Mutating a minibinder against phosphoglycerate mutase

The target is phosphoglycerate mutase.

Target sequence: MKLYFFRHGRTEWNEEGRIQGANGDSPLLESSIQQLEALGQHLSQTYFDAAYSSDLPRAVHTAQILLKQNQHPITLQETPALREWRLGRLEGRKIMELKALYPEEMRAFRHNLSQFHNNLFDAESLSDTTKRTCDFVKSLKGKELDTVLIVGHGANLTASIRTLLGNKPEELRKNGGLDNASVTILTTDDFEHYHLATWNDTSYLED

Starting binder: QLLPGFKSRAQQRRARENFEEYMRAIEQAGASGNPDFQAVIRAQRAGRLPPNFDDYDEDEQDYFRYLFLERQRQRRQQ

Backbone model:
């Protein structure tokens, strides 16, 4: 199977430097909608057997824009399994404020997820976050799908994709994160071993 | 004028604004003992990048780059 992962487009809270998580939300920027239309046109010839997204509105809207450009009509399937990392008391806060108040925990969240003390903020654990997304991906085994589109979120997809690739918890941030509207491509034959074809590709944005 | 290492005036302005917001947040929270803040202050005084610059995220690297380039520009004297 070939798995196309997309981080949702840039939102108002992304622009403000504000954490959204699983319970926050804000609309896509108009400039990001235009970029997603261009990305969807770049992918218009790619056949997808199925399309999935997080059920959070920013991810749903991103998936709808991408699929609207495609030559083949595909029904979007939404799932809470692809939601962003639930970040509890961090949600709705500005990242710069949080870096001032919790420098070590914000460093852990950015650079070494094995050191992130999620209980301090009533946040999801690393293992719970990656388990729900990895279990969703593995659930596609036996559905006779060749190519799938998946729209999710930055922190969750970064951690979960690197987990599928066999990285340890302390390594999940080592190669950076995923940009808004980026494309990451995995392949797998057995849903146990995954090959990284493309990481965080934004080349179609020309920015 | 666009400083080296920035792709646009918008990126550079955002880097400056983000650094200023961080400094305000430190002051308002009374967090001057914060090790990241102390590294920024030492780097600013020394005209050098902070230790472990490559460990910072891209947004932090951008506003530290802005600080260093602007400080070097001011030191050149007109």

All structures and binding effects here were computed, and none was measured.

The first trial changed the binder's Gln28 to Ala and Glu70 to Arg, two helix residues with no steady hold on the target. The variant was predicted to bind worse and had no reliable pose, a loss that the contacts did not explain.

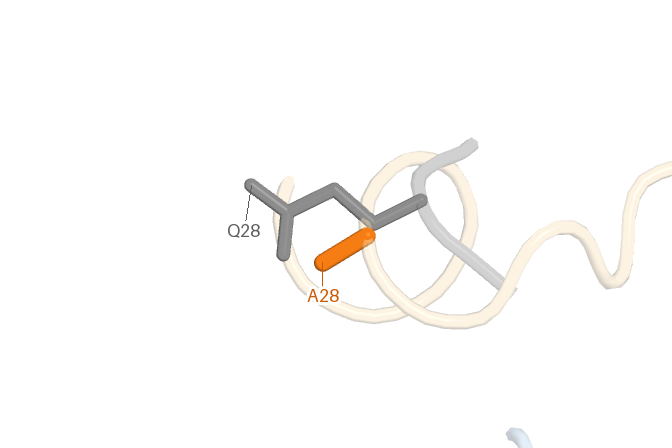
Gln28 to Ala, with no target residue near enough to draw; close-ups show old side chains in gray, new ones in orange and target residues in blue. In every panel, a dashed line is a polar contact in that particular model; a bond that most other predictions lack is treated as absent in the text.

Trial 2 made Ile26 to Ala and Asn34 to Glu. Ile26 had rested on the target's Ala100, while Asn34 hydrogen-bonded to the backbone of Lys99 and Ala100 and lay against Pro103. The pair was computed to be unfavorable, with no dependable placement. Glutamate lacks asparagine's hydrogen bond donor, which may have mattered in this setting.

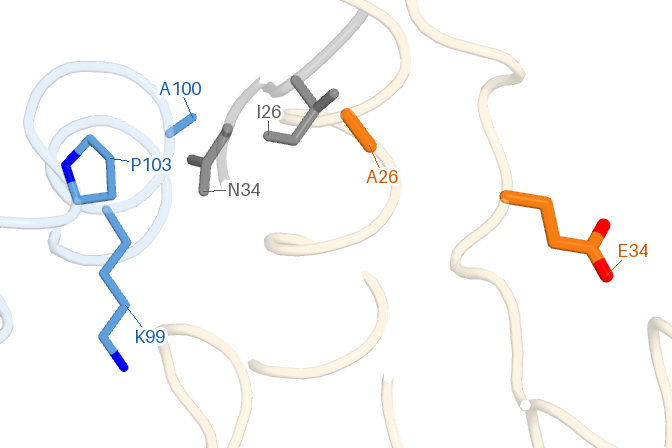
Asn34 to Glu and Ile26 to Ala, overlaid on the earlier pose beside target Lys99, Ala100 and Pro103.

Trial 3 combined Arg14 to Lys with Glu60 to Ser. Arg14 had grazed the target's Glu15, and Glu60 had lain along its Lys99. This was a poorer predicted binder, and its position was uncertain. Serine may have been too short, and lacked the charge, to partner the lysine.

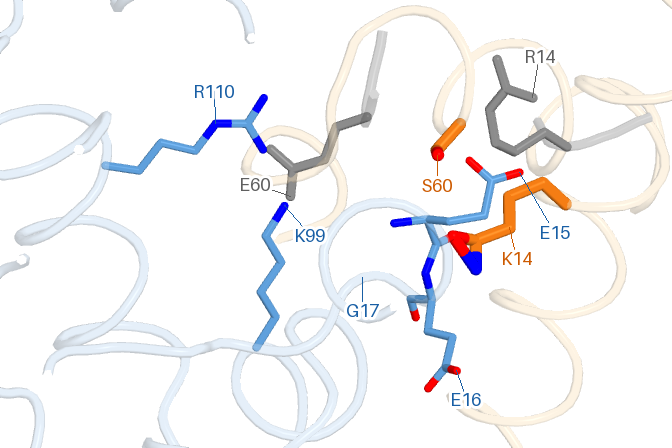
Arg14 to Lys and Glu60 to Ser near target Glu15, Lys99 and Arg110.

Trial 4 brought Arg13 to Gln, Asn18 to Arg, Ala31 to Gly and Asp57 to Thr. Arg13 had no steady contact, Asn18 touched the target's Met96, Ala31 brushed Ala100, and Asp57 formed salt bridges with Lys99 and Arg110. The set was predicted to bind worse, without a clear pose. Losing the acid between two positive side chains was one plausible cause.

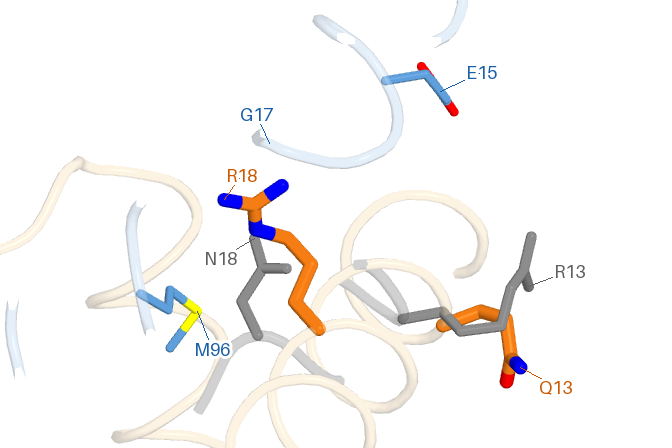
Asn18 to Arg and Arg13 to Gln near target Glu15, Gly17 and Met96.

In trial 5, the mutations were Arg14 to Asn, Ile26 to Tyr and Asp36 to Tyr. The old residues had, respectively, skimmed the target's Glu15, leaned on Ala100 and paired with Arg107. The computed effect was unfavorable, and no trustworthy complex emerged. Tyrosine could not supply Asp36's charge, and the other new ring may have crowded Ala100.

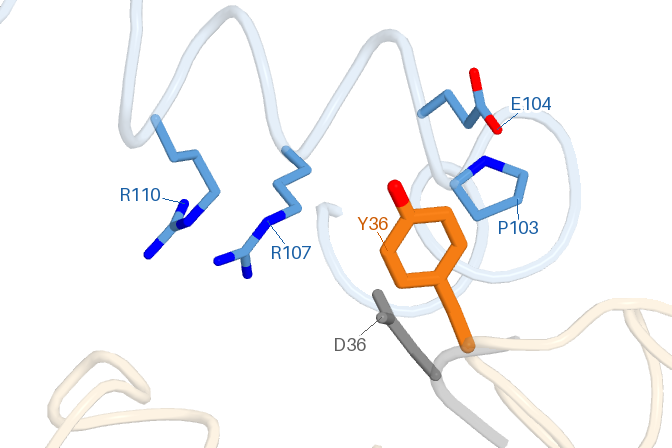
Asp36 to Tyr near target Pro103, Arg107 and Arg110.

Trial 6 tried Glu21 to Thr, Gly33 to Asp and Asn34 to Glu. Glu21 had bridged to the target's Lys94 and touched Met96, Gly33 had no lasting partner, and Asn34 held the backbone at Lys99 and Ala100. The variant was a poorer predicted binder with an unresolved pose. Two polar anchors had changed together, so neither could be singled out.

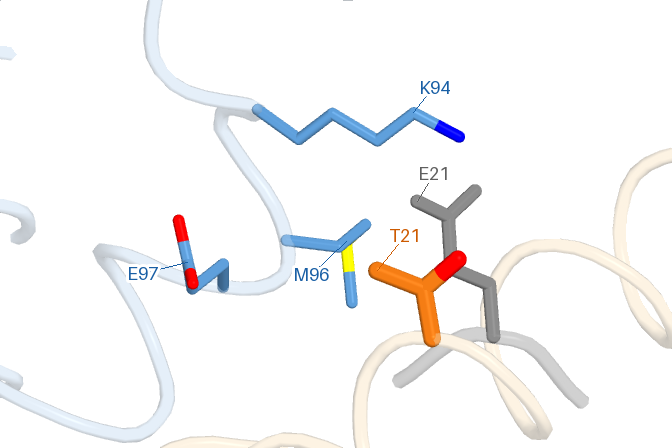
Glu21 to Thr beside target Lys94, Met96 and Glu97.

Trial 7 paired Tyr22 to Phe with Asp36 to Asn. Tyr22 had covered the target's Met96, Lys99 and Ala100, and Asp36 had its salt bridge to Arg107. The design was predicted to bind worse and could not be placed reliably. Both mutations roughly preserved shape, suggesting that the hydroxyl, the charge or both mattered.

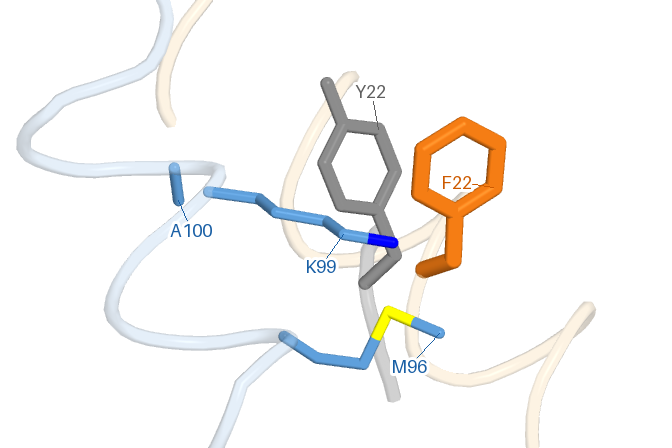
Tyr22 to Phe, overlaid on the earlier pose beside target Met96, Lys99 and Ala100.

Trial 8 made Glu21 to Thr and Ala31 to Asn, still on the starting sequence. Glu21 had paired with the target's Lys94, while Ala31 only just reached Ala100. The combination was computed to be favorable and became the working design. Thr21 sat against the target's Met96 and Glu97, and Asn31 hydrogen-bonded to the backbone of Ala100. The Lys94 bridge was therefore dispensable here. The gain may have come from the new hydrogen bond or from removing an acid near Glu97.

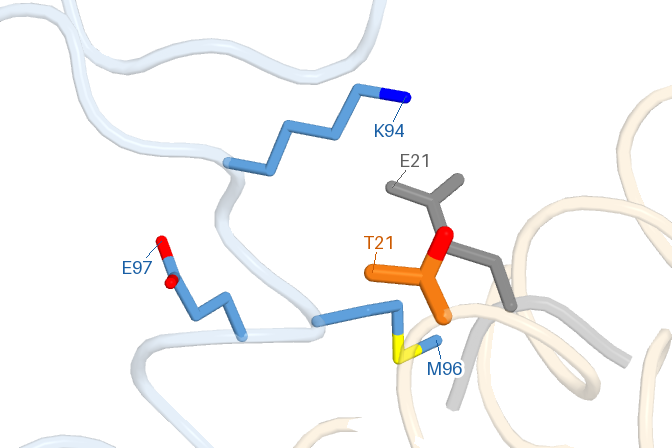
Glu21 to Thr with target Lys94, Met96 and Glu97.

Trial 9 introduced Thr21 to Asp, Tyr22 to His, Ile26 to Ser and Asp59 to Lys. The first three had lined the target's surface from Met96 to Ala100, and Asp59 had brushed Met96. The result was a much poorer predicted binder with no credible pose. More polar side chains probably suited this partly greasy patch badly, and Asp21 may have repelled the target's Glu97.

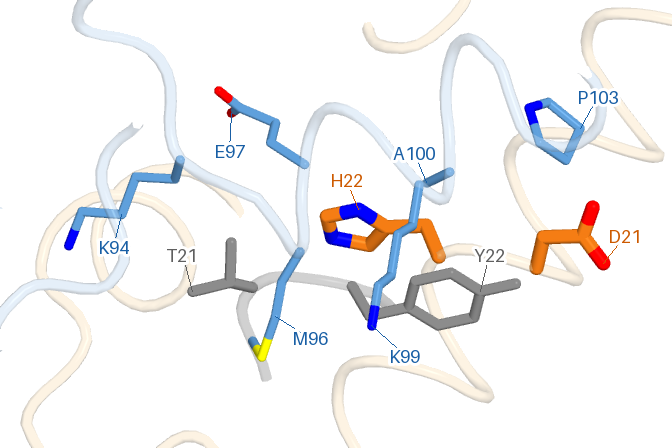
Tyr22 to His and Thr21 to Asp near target Met96, Glu97, Lys99 and Ala100.

Trial 10 changed Ile26 to Val, Ala29 to Leu and Glu60 to Ser. Ile26 had met the target's Ala100, Ala29 had grazed Leu101, and Glu60 now had a salt bridge with Lys99. The variant was predicted to bind far worse, and its placement was unclear. As in trial 3, removing the acid at position 60 was a suspect, though leucine's bulk could have contributed.

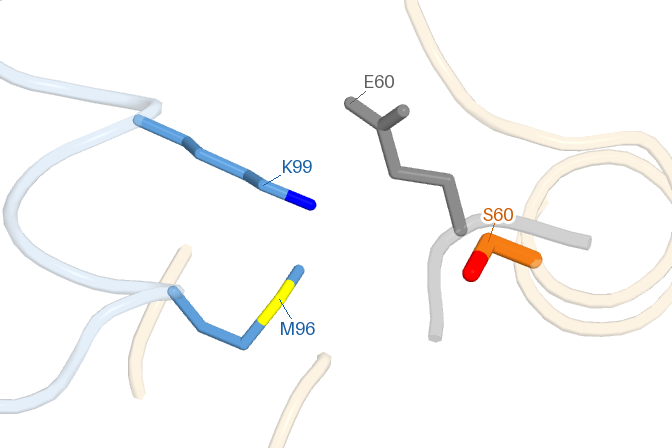
Glu60 to Ser beside target Met96 and Lys99.

Trial 11 comprised Tyr22 to Ile, Ala25 to Asn, Asn34 to Ile and Asp59 to Phe. Tyr22 had contacted the target's Lys99 and Ala100, Ala25 its Glu97, Asn34 its Pro103 and Asp59, faintly, its Met96. Together they were computed to be unfavorable, leaving the pose in doubt. Isoleucine may have been a poor substitute for the broad ring, and asparagine too large for alanine's space.

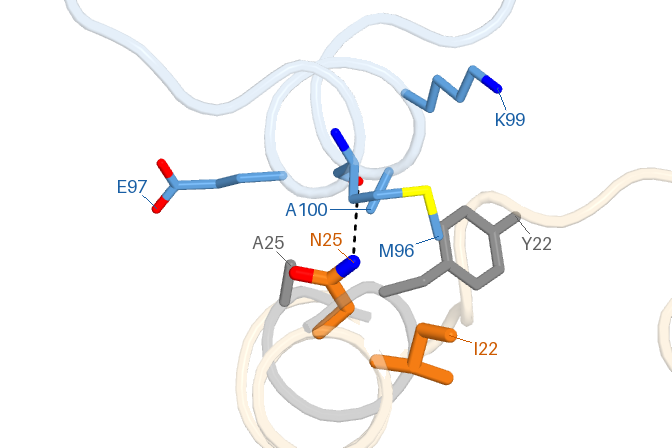
Ala25 to Asn and Tyr22 to Ile near target Met96, Glu97, Lys99 and Ala100.

Trial 12 made Thr21 to Ala, Ile26 to Gly, Asn31 to Leu and Asp57 to Ser. Thr21 had touched the target's Met96 and Glu97, Ile26 and Asn31 had engaged Ala100, and Asp57 had bridged Lys99 and Arg110. This design was predicted to bind much worse and found no convincing position. Leucine could not make Asn31's hydrogen bond, serine had no charge, and glycine may have loosened the first helix.

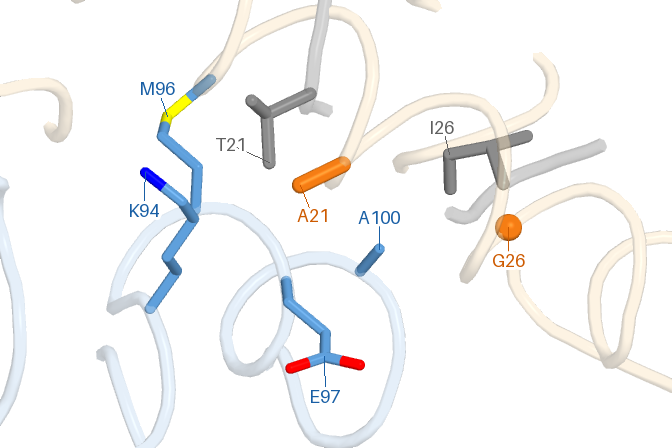
Thr21 to Ala and Ile26 to Gly near target Met96, Glu97 and Ala100.

Trial 13 joined Arg16 to Ala with Asn34 to Glu. Arg16 had no steady target partner, and Asn34 rested on the target's Pro103. The pair was computed to be strongly unfavorable, with no secure pose. These few contacts offered little explanation for so large a drop.

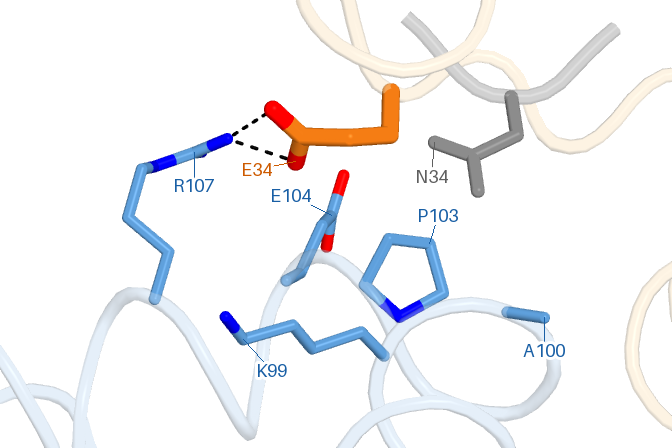
Asn34 to Glu near target Ala100, Pro103, Glu104 and Arg107.

Trial 14 tested Thr21 to Ile, Asp55 to Asn and Asp59 to Glu. Thr21 had sat on the target's Met96 and Glu97, while the aspartates lightly touched His111 and Met96, respectively. A far poorer predicted binder resulted, again without a firm placement. Isoleucine may have been too bulky or nonpolar beside Glu97.

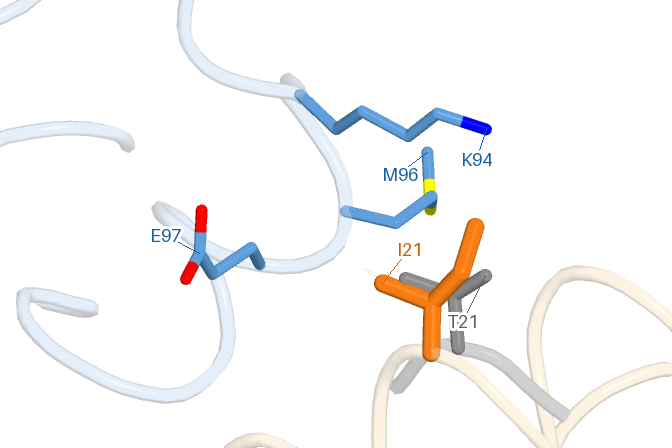
Thr21 to Ile beside target Lys94, Met96 and Glu97.

Trial 15 combined Asn18 to Lys, Asp36 to Asn and Ala43 to Arg. Asn18 had lain against the target's Met96, Asp36 had paired with Arg107, and Ala43 had no regular contact. The variant was predicted to bind far worse, and its pose was unreliable. All three variants lacking Asp36 had now lost ground, pointing toward its salt bridge, although it was never mutated alone.

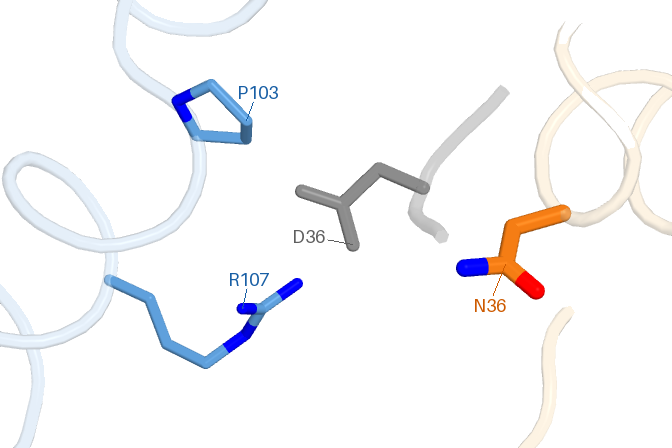
Asp36 to Asn, overlaid on the earlier pose beside target Pro103 and Arg107.

Trial 16 made Ile26 to Ala, Asn34 to Glu, Pro51 to Asp and Tyr63 to Val. Ile26 had leaned on the target's Ala100, Asn34 on Pro103 and Tyr63 on Met96, while Pro51 had no steady contact. The set was predicted to bind far better and became the working design. Glu34 kept the Pro103 contact, Ala26 and Val63 only grazed their old partners, and Asp51 gained none.

Smaller side chains may have let the binder settle more comfortably, but these contacts did not establish a cause. The same mutations at 26 and 34 had been unfavorable in trial 2, so their effect seemed to depend on the surrounding sequence, which now included Asn31 to hold the target's backbone.

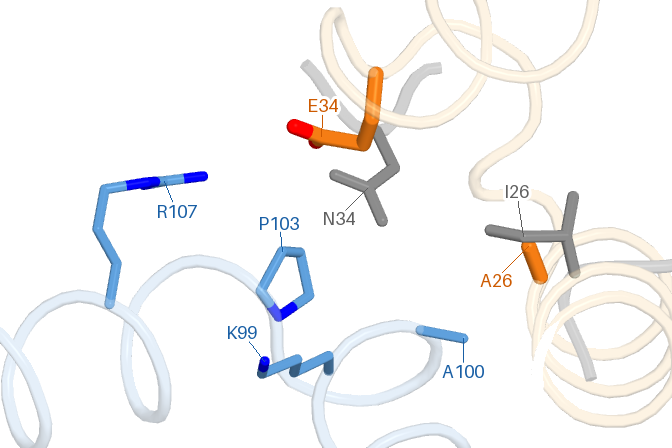
Asn34 to Glu and Ile26 to Ala near target Lys99, Ala100, Pro103 and Arg107.

Trial 17 changed Gln28 to Ala, Ser32 to Thr and Arg48 to Glu, none of which had steadily touched the target. This was a better predicted binder, and all three mutations were kept. The new residues made no lasting target contacts either, so any benefit was presumably indirect, perhaps through the binder's fold or overall charge. Ala28 had also appeared in trial 1, with a different companion and the opposite outcome.

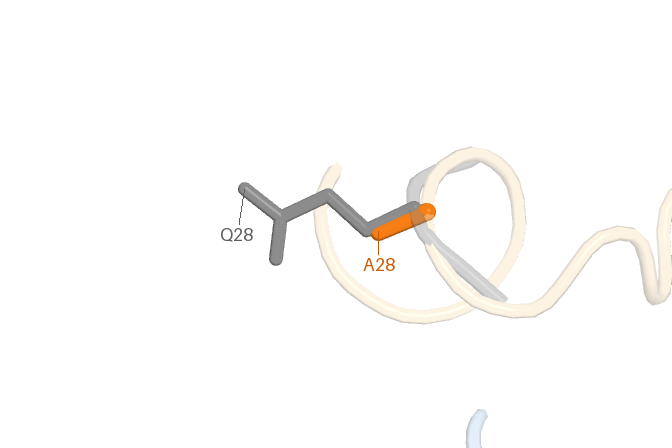
Gln28 to Ala, with no target residue close enough to show.

Trial 18 brought Thr21 to Gly, Tyr22 to Gln and Ala25 to Ser. Thr21 had pressed on the target's Glu97, Tyr22 on Met96 and Ala100, and Ala25 on Glu97 and Leu101. The mutations were computed to be strongly unfavorable. Gly21 and Gln22 barely reached their partners, and Ser25 retained only Leu101. New contacts from Asn31 to the target's Pro103 and from Phe37 to its Ala100 apparently could not make up for the thinner packing along the first helix.

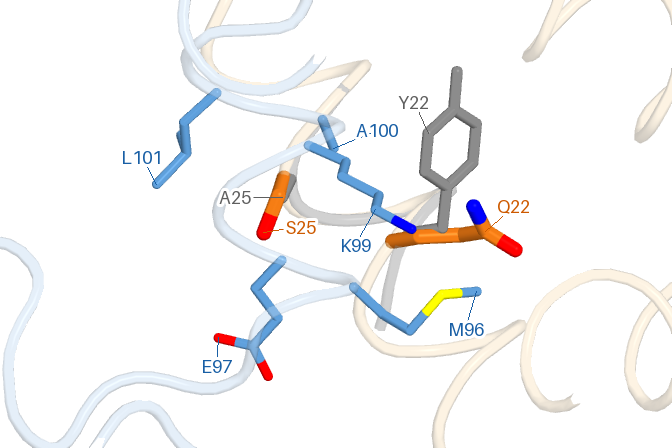
Ala25 to Ser and Tyr22 to Gln near target Met96, Glu97, Ala100 and Leu101.

The best design overall came from trial 17 and carried the mutations of trials 8, 16 and 17. It was predicted to bind far better than the start, with a confidently modelled interface.

Final binder: QLLPGFKSRAQQRRARENFETYMRAAEAAGNTGEPDFQAVIRAQRAGELPDNFDDYDEDEQDVFRYLFLERQRQRRQQ

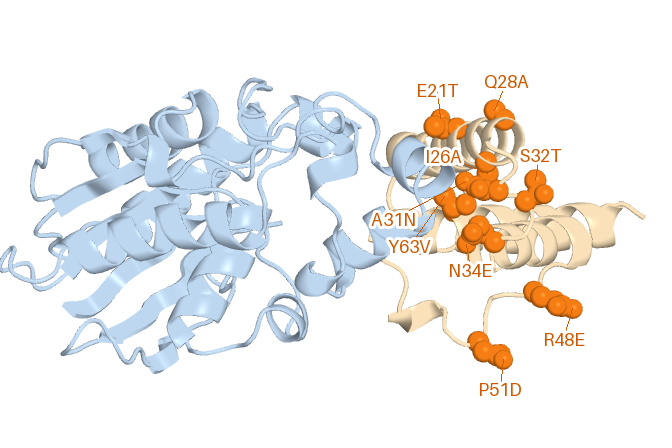
The whole final complex, with the target in pale blue, the binder in pale orange and side chains that differ from the start as orange spheres.

For this target, the predictions favor a binder helix fitted closely to the stretch from Met96 to Leu101. On the binder, that meant Asn18 against the methionine, a small polar Thr21, an aromatic Tyr22 and a compact Ala25. They also favor Asn31 donating hydrogen bonds to the target's backbone at Ala100 and Leu101, with Glu34 resting on Pro103. The binder's Arg14 added a hydrogen bond to the backbone of the target's Glu15, though it sat near the like-charged Arg10.

Around this patch, the predictions favor acids facing the target's positive charges: Asp36 for Arg107, and Asp57 and Glu60 for Lys99. They argue against neutralizing those acids, replacing Tyr22, or putting lysine or arginine at position 18. Large side chains were unnecessary at 26 and 63. Since every trial changed several residues, these preferences are inferences, best supported in the combinations tried.